# Recognition of the FKBP17-3 surface by a minibinder

The surface covered by this binder combines β-strands, bearing leucine, valine and tyrosine side chains, with an adjoining loop that offers backbone groups for hydrogen bonding. It belongs to the FKBP-type domain of FKBP17-3, a chloroplast peptidyl-prolyl cis-trans isomerase from Arabidopsis thaliana. All structures and binding outcomes described here are computed predictions, not measurements.

Target sequence: GYLVVFDVKGQVHGTEQVFVDTFGGKGKSLAMVMDSRPYSKGLCQGIEHVLRSMKAGGKRRVIIPPSLGFGDRNVEFGQGLEIPPSATLDYIIEVDTVY

Starting minibinder, 94 residues: QKILKSINANKKVFRLLKKIKNPKKVKERLSKLFGALENPDFLTKKHMVALIAKEIENQVDGVDIENKNGKIILKLSKEESEKEVEEVLKKLFQ

A model of the two together, with the target as the first chain:
């Protein structure tokens, strides 16, 4: 699949719990290869779908239901950061480059 | 701003890849730098060229990327940029 380089900020919807944030210049942008699994770094199926609809330079805010997020799993990212089961996810995505 | 030199990133990266026995370390470094992939083995040579070019642009002032249908050209606008590009490549391929 093709490659997308992008920045992302992900939060549990309705909270201040941020589980990924690459904005701010000090963080590194992420890259995803379409059709490659599994997902990491707080990314999910919903984000892959959104990225497929985006072009370089695009910026979107999206709300991802649990069915396209992490489902009923309790997801841990280390250092005590957890996403509760059935979480709705709130993302800001900005695409840098599509290859 | 005036372009002082253009580098064909595809040719340069492919040449470096031919010199190493195991590209897995380069793929792992790139996956760590751009970090959305659990399995860096999914990265093709074309993906690696793109990510390496992006990392160069991130670290080296005076470099812009031009992508013409998968042909990735680094456009250098400063005299010192080429030396810095080589240093980034050396670190990635060590």
């Amino acid at each position: 699949g093709y490659l997308v380089v992008f920045d992302v900020k992900g939060q549990v919807h309705g909270t201040e719990q941020v589980f990924v944030d690459t904005f701010g210049g000090k963080g590194k942008s992420l890259a995803m290869v379409m059709d490659s699994r599994p997902y990491s770094k707080g990314l999910c199926q919903g984000i892959e779908h959104v990225l497929r609809s985006m072009k370089a330079g695009g910026k979107r805010r999206v709300i991802i239901p649990p069915s396209l997020g992490f489902g009923d799993r309790n997801v841990e990212f280390g250092q005590g950061l957890e996403i509760p089961p059935s979480a709705t996810l709130d993302y800001i995505i900005e695409v840098d480059t599509v290859y | 701003q005036k372009i002082l030199k253009s580098i064909n990133a595809n040719k340069k990266v492919f040449r470096l890849l031919k010199k190493i026995k195991n590209p897995k370390k380069v793929k792992e470094r790139l996956s760590k730098l751009f970090g959305a992939l659990e399995n860096p083995d999914f990265l093709t040579k074309k993906h690696m060229v793109a990510l390496i070019a992006k990392e160069i642009e991130n670290q080296v002032d005076g470099v812009d990327i031009e992508n013409k249908n998968g042909k990735i050209i680094l456009k250098l606008s400063k005299e010192e940029s080429e030396k810095e590009v080589e240093e980034v490549l050396k670190k990635l391929f060590q």

At the outset, the binder's third helix lays His47, Ala50, Leu51 and Lys54 across target Leu3, Val5, Val33 and Tyr99. Phe34, in its second helix, makes a backbone hydrogen bond with target Ala31, and the following loop reaches target Ser36, Pro38 and Ser40. Each variant is made from, and compared with, the best design so far, called the template. Replacements are always in the binder.

## The third helix and the target's strands

Replacing Leu51 with Phe is predicted to be very harmful. The leucine, in the third helix, rests against target Leu3, whereas the variant cannot be placed reliably on the target. A rigid aromatic ring probably fits this space less well than a branched aliphatic chain.

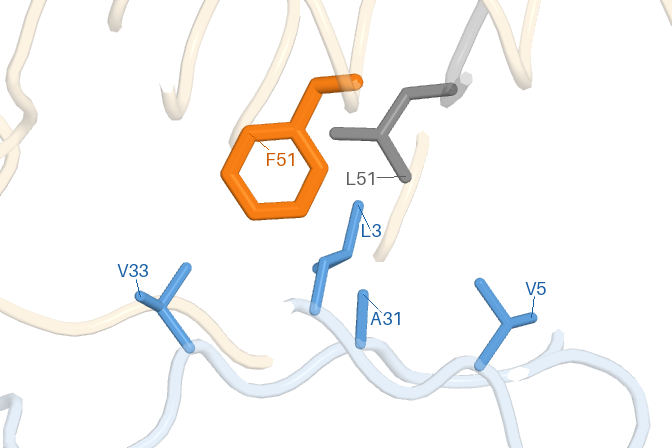
Leu51 to Phe beside target Leu3, Val5, Ala31 and Val33, with the old side chain gray, the new one orange and target residues blue. Each close-up shows one of several predicted models, with close polar atoms joined by dashes; the text follows the consensus of the predictions, so the two can differ.

Phe34 to Met, Phe42 to Glu and Ala50 to Trp together are also predicted to do great harm. The original residues touch target Ala31, Ser36 and Tyr99, respectively, and no dependable binding arrangement emerges without them. Tryptophan may crowd the tyrosine, although its effect cannot be separated from the others.

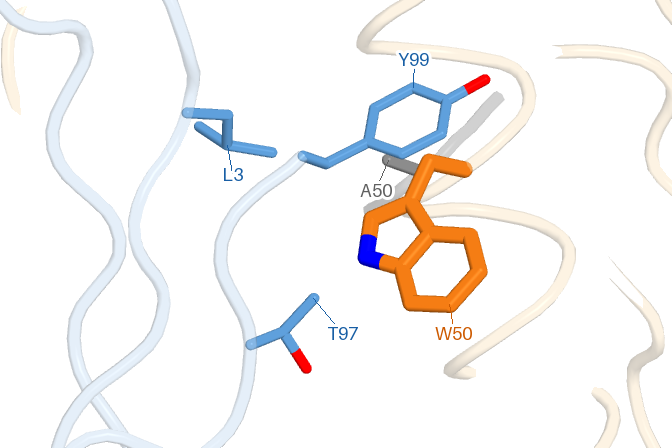
Ala50 to Trp, with target Leu3, Thr97 and Tyr99.

For Ala9 to Phe, His47 to Asp and Asp61 to Ser, the prediction is strongly harmful, and the binder's position becomes uncertain. Of the original residues, only His47 steadily engages the target, hydrogen bonding to the Gly1 backbone and lying against Leu3 and Val33. A carboxylate plausibly suits those nonpolar neighbors poorly.

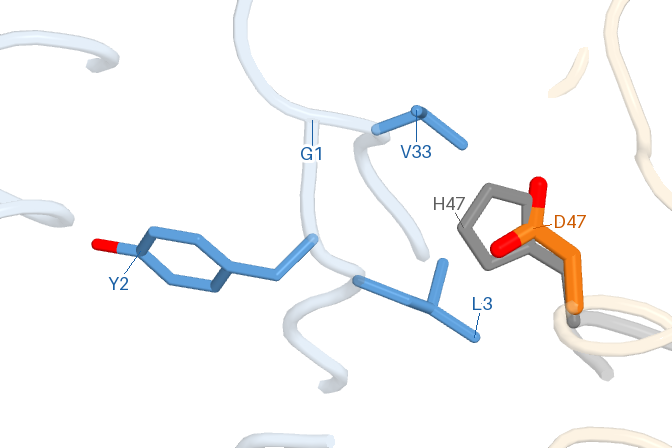
His47 to Asp near target Gly1, Tyr2, Leu3 and Val33.

A variant combining Ala36 to Asp, His47 to Ile and Lys54 to Asn is predicted to be very harmful, and yields no trustworthy complex. Isoleucine lacks histidine's hydrogen-bonding ring, and asparagine cannot reproduce the lysine's salt bridge to target Asp96. In the loop, aspartate adds charge where alanine grazes target Met32 and Leu43. Any of these could contribute.

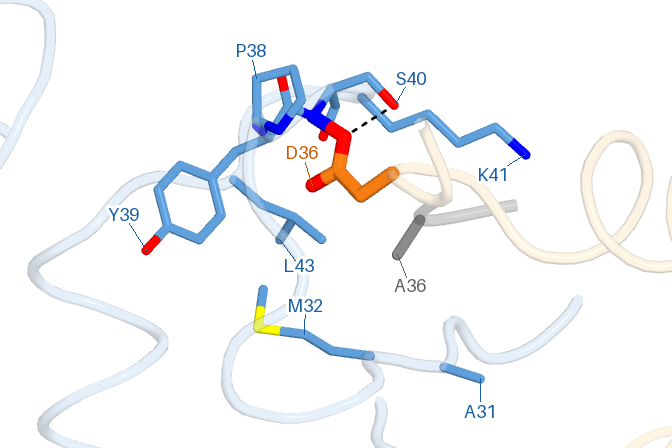
Ala36 to Asp among target Ala31, Met32, Ser40, Lys41 and Leu43.

## The loop after the second helix

Leu37 to Gln is predicted to be very helpful, and this variant becomes the template. The leucine only brushes target Ala31 and Val33. Glutamine settles against target Met32, Val33, Ser36 and Tyr39 and hydrogen bonds to the backbones of Val33 and Ser36, while its own backbone bonds to target Ser40.

Next door, binder Ala36 gains backbone hydrogen bonds with target Ala31 and Ser40 and contact with Leu43, although binder Phe34 no longer presses against Ala31. The likely explanation is that an amide satisfies backbone groups that a hydrocarbon cannot, seating the whole loop more closely.

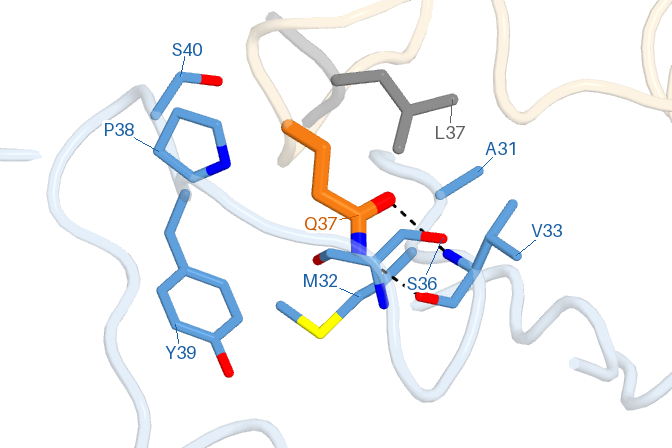
Leu37 to Gln, with target Met32, Val33, Ser36, Tyr39 and Ser40.

Combining Ala36 to Ile, Gln37 to Ile and His47 to Tyr is predicted to be severely harmful. Ile36 touches target Ala31 and Ile37 meets target Ser40 and Lys41, but the hydrogen bonds at both positions disappear, as does the backbone bond from binder Glu38 to target Pro38. Tyr47 bonds to the backbones of target Gly1 and Tyr2, so the loop seems the likelier source of damage.

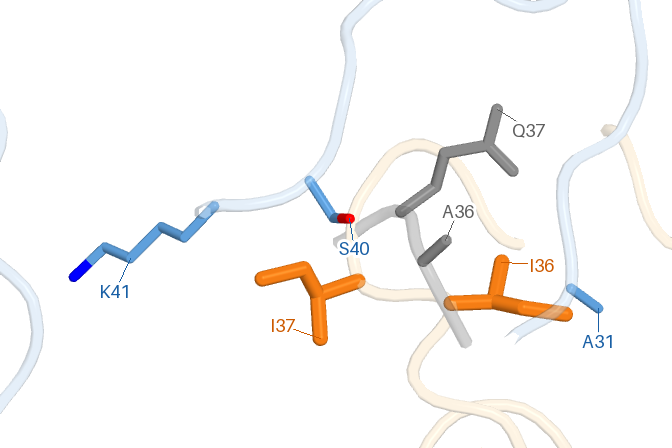
Gln37 to Ile and Ala36 to Ile near target Ala31, Ser40 and Lys41, with the old binder overlaid on the new pose.

Gln37 to Lys, with Met48 to Phe and Asn58 to Glu in the third helix, is expected to be very harmful. No reliable complex remains to inspect. In the template, Met48 has no steady partner and Asn58 touches target Gly27. Lysine cannot both donate and accept hydrogen bonds as the glutamine amide does, which may account for part of the loss.

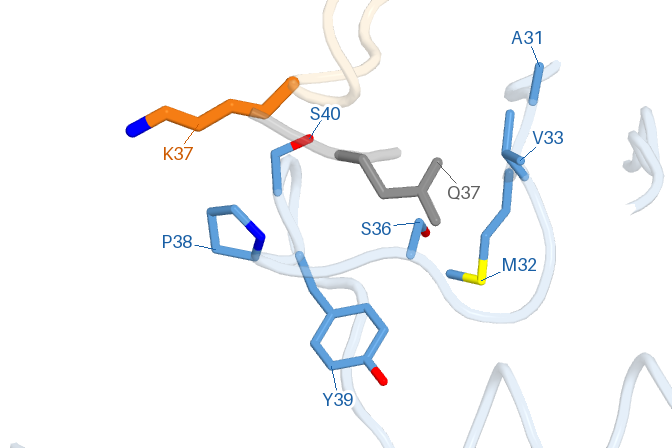
Gln37 to Lys beside target Met32, Val33, Ser36 and Tyr39.

Large harm is likewise predicted for Phe34 to Gln, Gly35 to Asn and His47 to Phe. Binder positions 34 to 36 lose their backbone hydrogen bonds to target Ala31 and Ser40, and Asn35 lies against target Lys41 instead. Phe47 still covers target Leu3 and Val33 but cannot bond to Gly1. Glycine may permit a loop shape that other residues disfavor, though this variant does not isolate it.

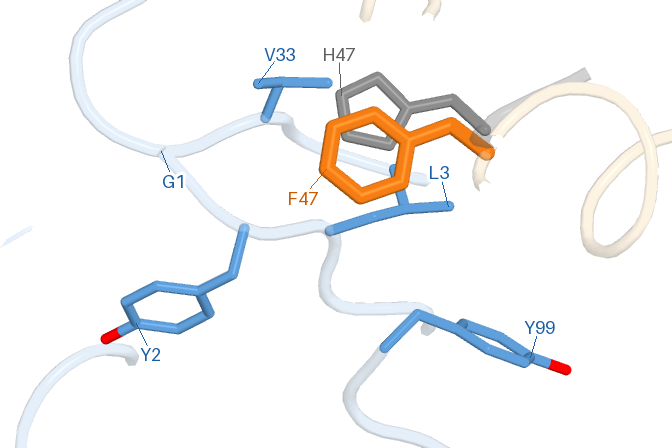
His47 to Phe, with target Gly1, Tyr2, Leu3 and Val33.

On its own, Phe34 to Ala is predicted to be very harmful. Local contacts do not explain this, since alanine keeps the backbone bond to target Ala31 and also nestles against it. Farther away, binder His47 and Asn58 lose touch with target Leu3 and Gly27, while binder Glu55 gains a salt bridge to target Lys28. The ring may support the binder's own shape.

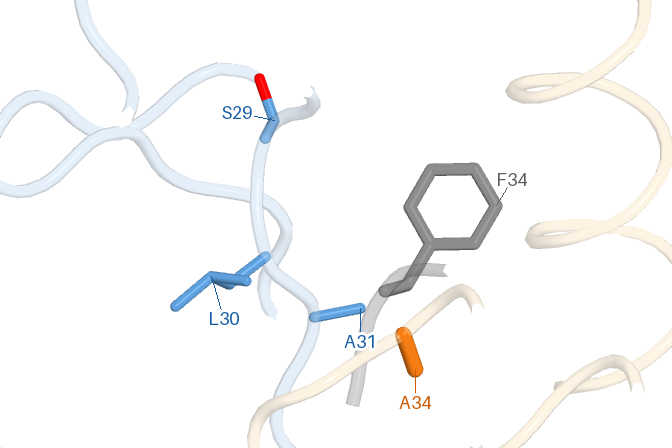
Phe34 to Ala opposite target Ser29, Leu30 and Ala31.

The variant carrying Gln37 to Val, Phe42 to Met and Asn58 to Leu is predicted to be strongly harmful. Valine retains only contact with target Val33, while Met42 and Leu58 scarcely reach the target. Binder Ala36 and Glu38 lose backbone bonds to target Ser40 and Pro38. New contacts with target Lys28 apparently fail to compensate for the loosened loop.

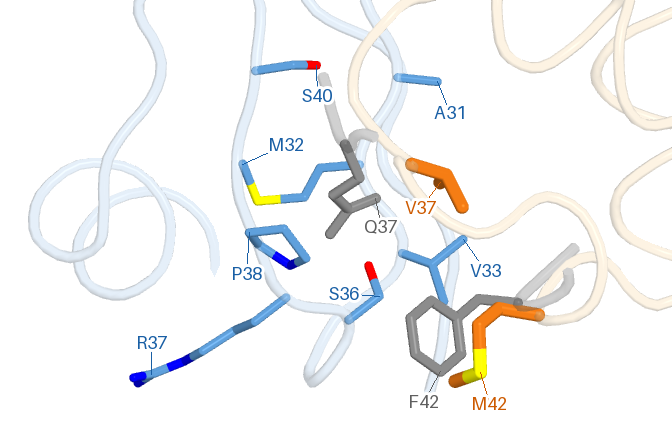
Gln37 to Val and Phe42 to Met, with target Val33, Ser36, Arg37, Pro38 and Ser40.

## The rim of the interface

Phe42 to Tyr is predicted to be harmless but brings no gain, so the template stays. This loop residue moves from touching target Ser36 and Arg37 to touching Val33 and Ser36, and binder His47 loses contact with target Leu3. The added hydroxyl finds no hydrogen-bond partner on the target.

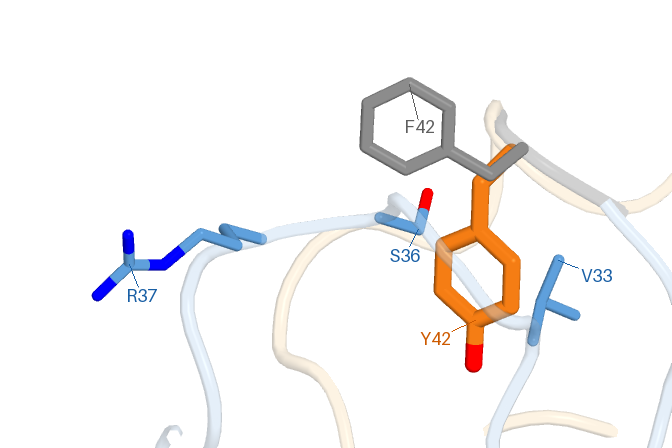
Phe42 to Tyr beside target Val33, Ser36 and Arg37.

Together, Ser6 to Ala, Phe42 to His and Asn67 to Lys are predicted to be helpful, and all three enter the template. His42 stays against target Ser36 and adds a hydrogen bond to it. In the binder's second strand, Lys67 lies along target Tyr99, which asparagine hardly reaches, and bonds to the backbone of target Val98. Position 6 has no steady target contact before or after. The new polar contacts are plausible causes, but neither is tested alone.

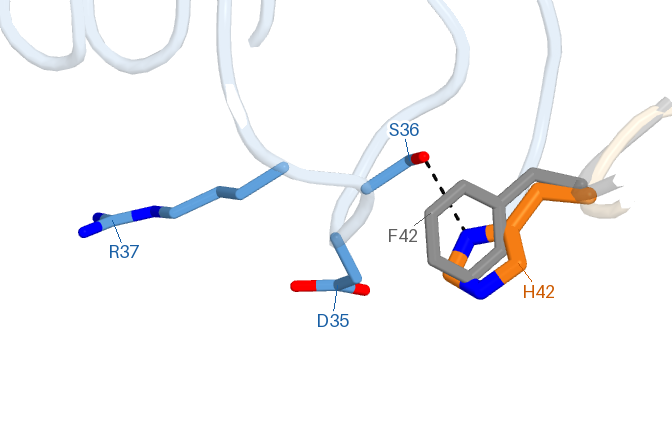
Phe42 to His near target Asp35, Ser36 and Arg37.

Glu28 to Lys, in the binder's second helix, is predicted to be neutral and is not retained. Neither side chain makes steady contact with the target, consistent with a charge reversal having little effect here.

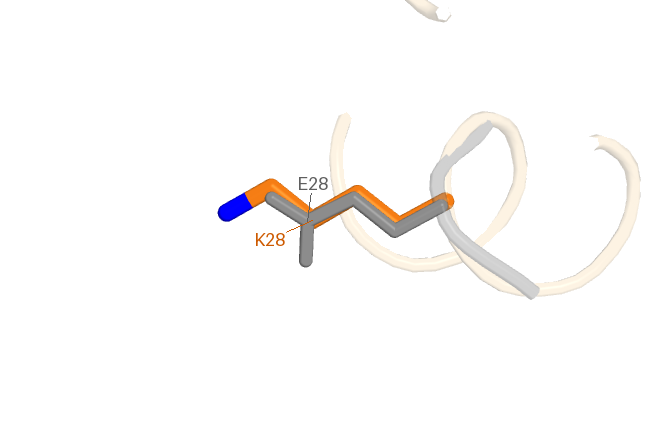
Glu28 to Lys, with no target residue close enough to draw.

When Glu28 to Lys comes with Ser31 to Val and Asp64 to Lys, the set is predicted to be helpful and becomes the template. Binder Val31 just grazes target Lys41, and neither new lysine has a steady partner. Elsewhere, binder Asp61 gains a salt bridge to target Lys26, while Gln37 loses its packing against target Val33. Direct contacts explain little, so the benefit may come through overall charge or a small adjustment of the fold.

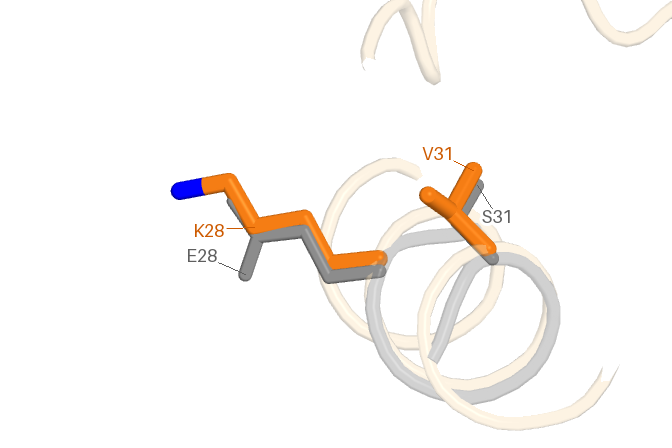
Ser31 to Val and Glu28 to Lys, with no target residue near enough to be shown.

Changing Lys67 to Gln is predicted to be harmless, with no advantage, and the template keeps lysine. Glutamine preserves both the bond to the target Val98 backbone and the contact with Tyr99, while binder Ala36 picks up target Phe6. Reach and a hydrogen-bond donor therefore seem more relevant at position 67 than positive charge.

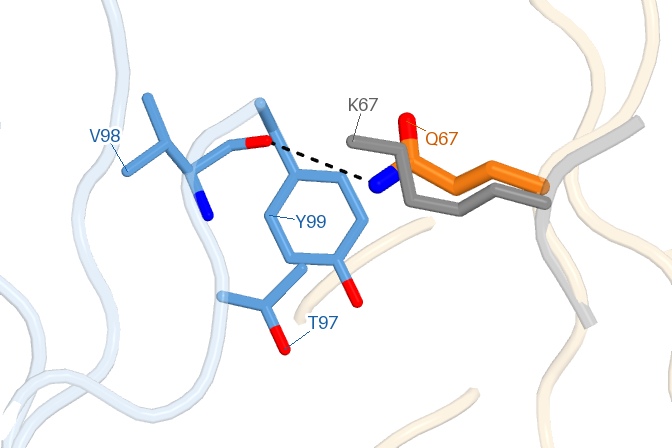
Lys67 to Gln alongside target Thr97, Val98 and Tyr99.

## Around target Ala31 and Tyr99

Leu33 to His, Ala36 to Ser and Lys54 to Ile are jointly predicted to be very harmful. Binder position 33 remains marginal, and the serine keeps alanine's contacts while adding bonds to the backbones of target Ala31 and Met32. Ile54, however, trades the salt bridge with target Asp96 for nonpolar contact with Val5 and Tyr99. Binder Gly35 also loses its bond to target Lys41, and Gln37 and His47 lose some packing. These losses may outweigh the added hydrogen bonds.

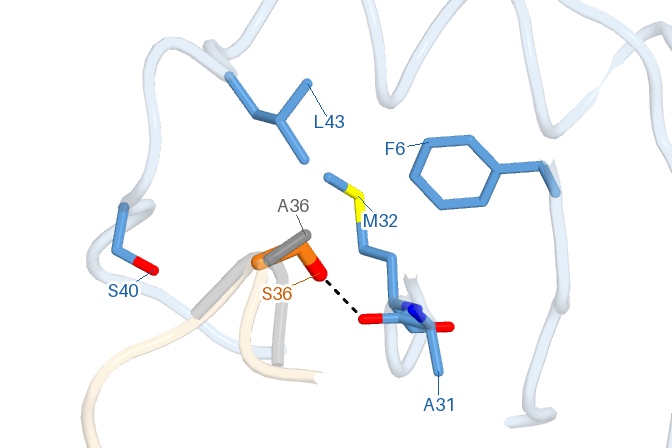
Ala36 to Ser among target Phe6, Ala31, Met32, Ser40 and Leu43.

The prediction for Gly35 to Trp, Asn58 to Tyr and Ile72 to Leu is strongly harmful. Tryptophan spreads over target Leu3, Ala31 and Val33, but glycine's backbone bonds to target Ser40 and Lys41 vanish. Tyr58 meets target Lys28 instead of Gly27, and Leu72 stays on target Tyr99. Binder Lys32 and Asp61 also lose their links to target Lys41 and Lys26, suggesting that the added bulk displaces polar contacts.

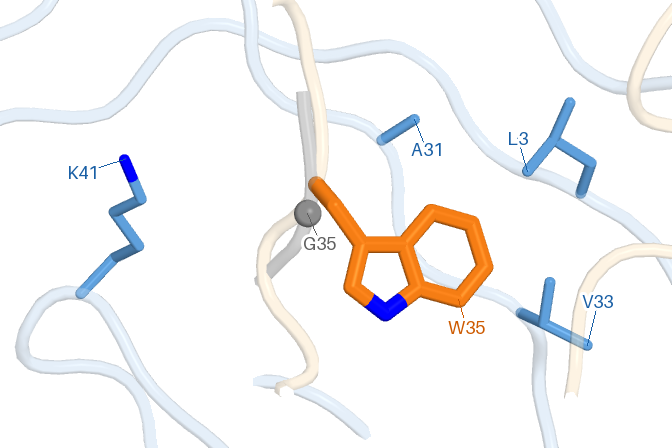
Gly35 to Trp, with target Leu3, Ala31, Val33 and Lys41.

Introducing Ala36 to Gln, Gln37 to Phe and Leu51 to Tyr is predicted to be very harmful, leaving no credible placement on the target. The variant enlarges closely seated loop residues and removes the amide at position 37. It also puts a ring at position 51, facing target Leu3, where phenylalanine alone is already poorly tolerated.

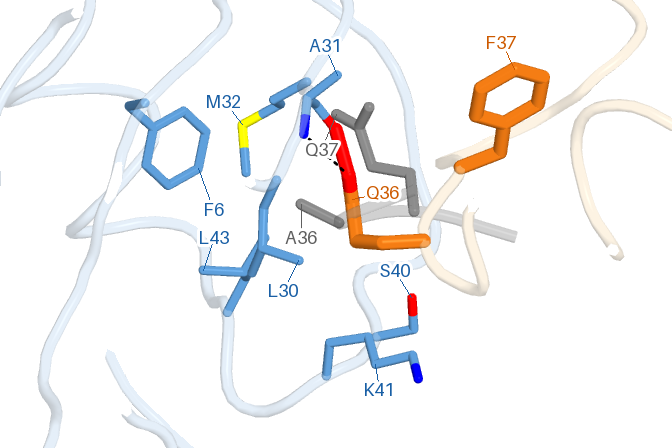
Gln37 to Phe and Ala36 to Gln near target Phe6, Ala31, Met32, Ser40 and Leu43.

Ile72 to Phe, in the binder's third strand, is predicted to be harmful, though less severely. Both side chains lie against target Tyr99, and binder Ala36 gains contact with target Phe6, so the contacts do not explain the decline. The ring may fit less comfortably within the binder itself.

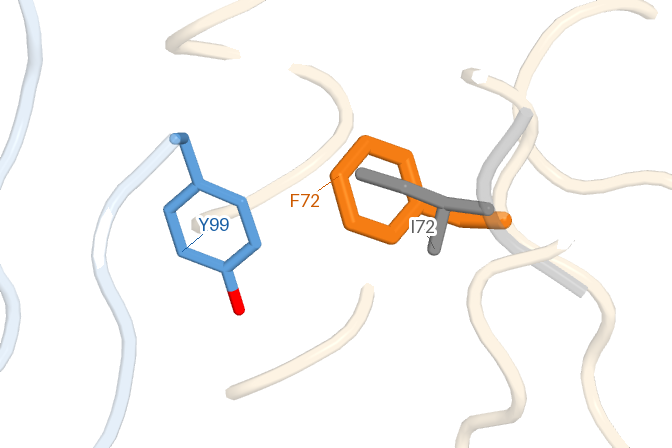
Ile72 to Phe beside target Tyr99.

## The interface as a whole

The best design overall is the template completed by Glu28 to Lys, Ser31 to Val and Asp64 to Lys, which also carries Leu37 to Gln, Ser6 to Ala, Phe42 to His and Asn67 to Lys. It is predicted to bind far better than the starting design, and its interface is modelled with confidence.

Final sequence: QKILKAINANKKVFRLLKKIKNPKKVKKRLVKLFGAQENPDHLTKKHMVALIAKEIENQVDGVKIEKKNGKIILKLSKEESEKEVEEVLKKLFQ

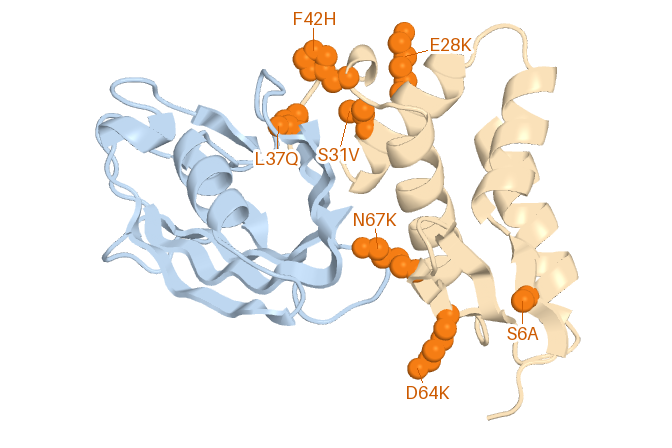
The final complex, with the target pale blue, the binder pale orange and side chains that differ from the start as orange spheres.

Above all, the predictions favor a binder loop that hydrogen bonds along the target from Ala31 to Lys41, largely through backbone groups. Gln37 is the best-supported choice, with a neutral amide that reaches the backbones of target Val33 and Ser36. Small Gly35 and Ala36 accompany it, and every variant that replaces any of these three fares much worse, although always with other replacements present. Binder Phe34 appears to need more bulk than alanine offers.

On the target's strands, the favored binder has aliphatic Leu51 against Leu3, small Ala50 and aliphatic Ile72 against Tyr99, His47 bonding to Gly1, and Lys54 paired with Asp96. The evidence for positions 47, 50 and 54 comes only from combined replacements. The rim is more permissive, accepting Phe, Tyr or His at binder position 42 and a long donor such as Lys or Gln at 67. The predictions argue against aromatic rings at 51 and 72, bulk at 35 and 36, and exchanging the loop's hydrogen bonds for more hydrophobic surface.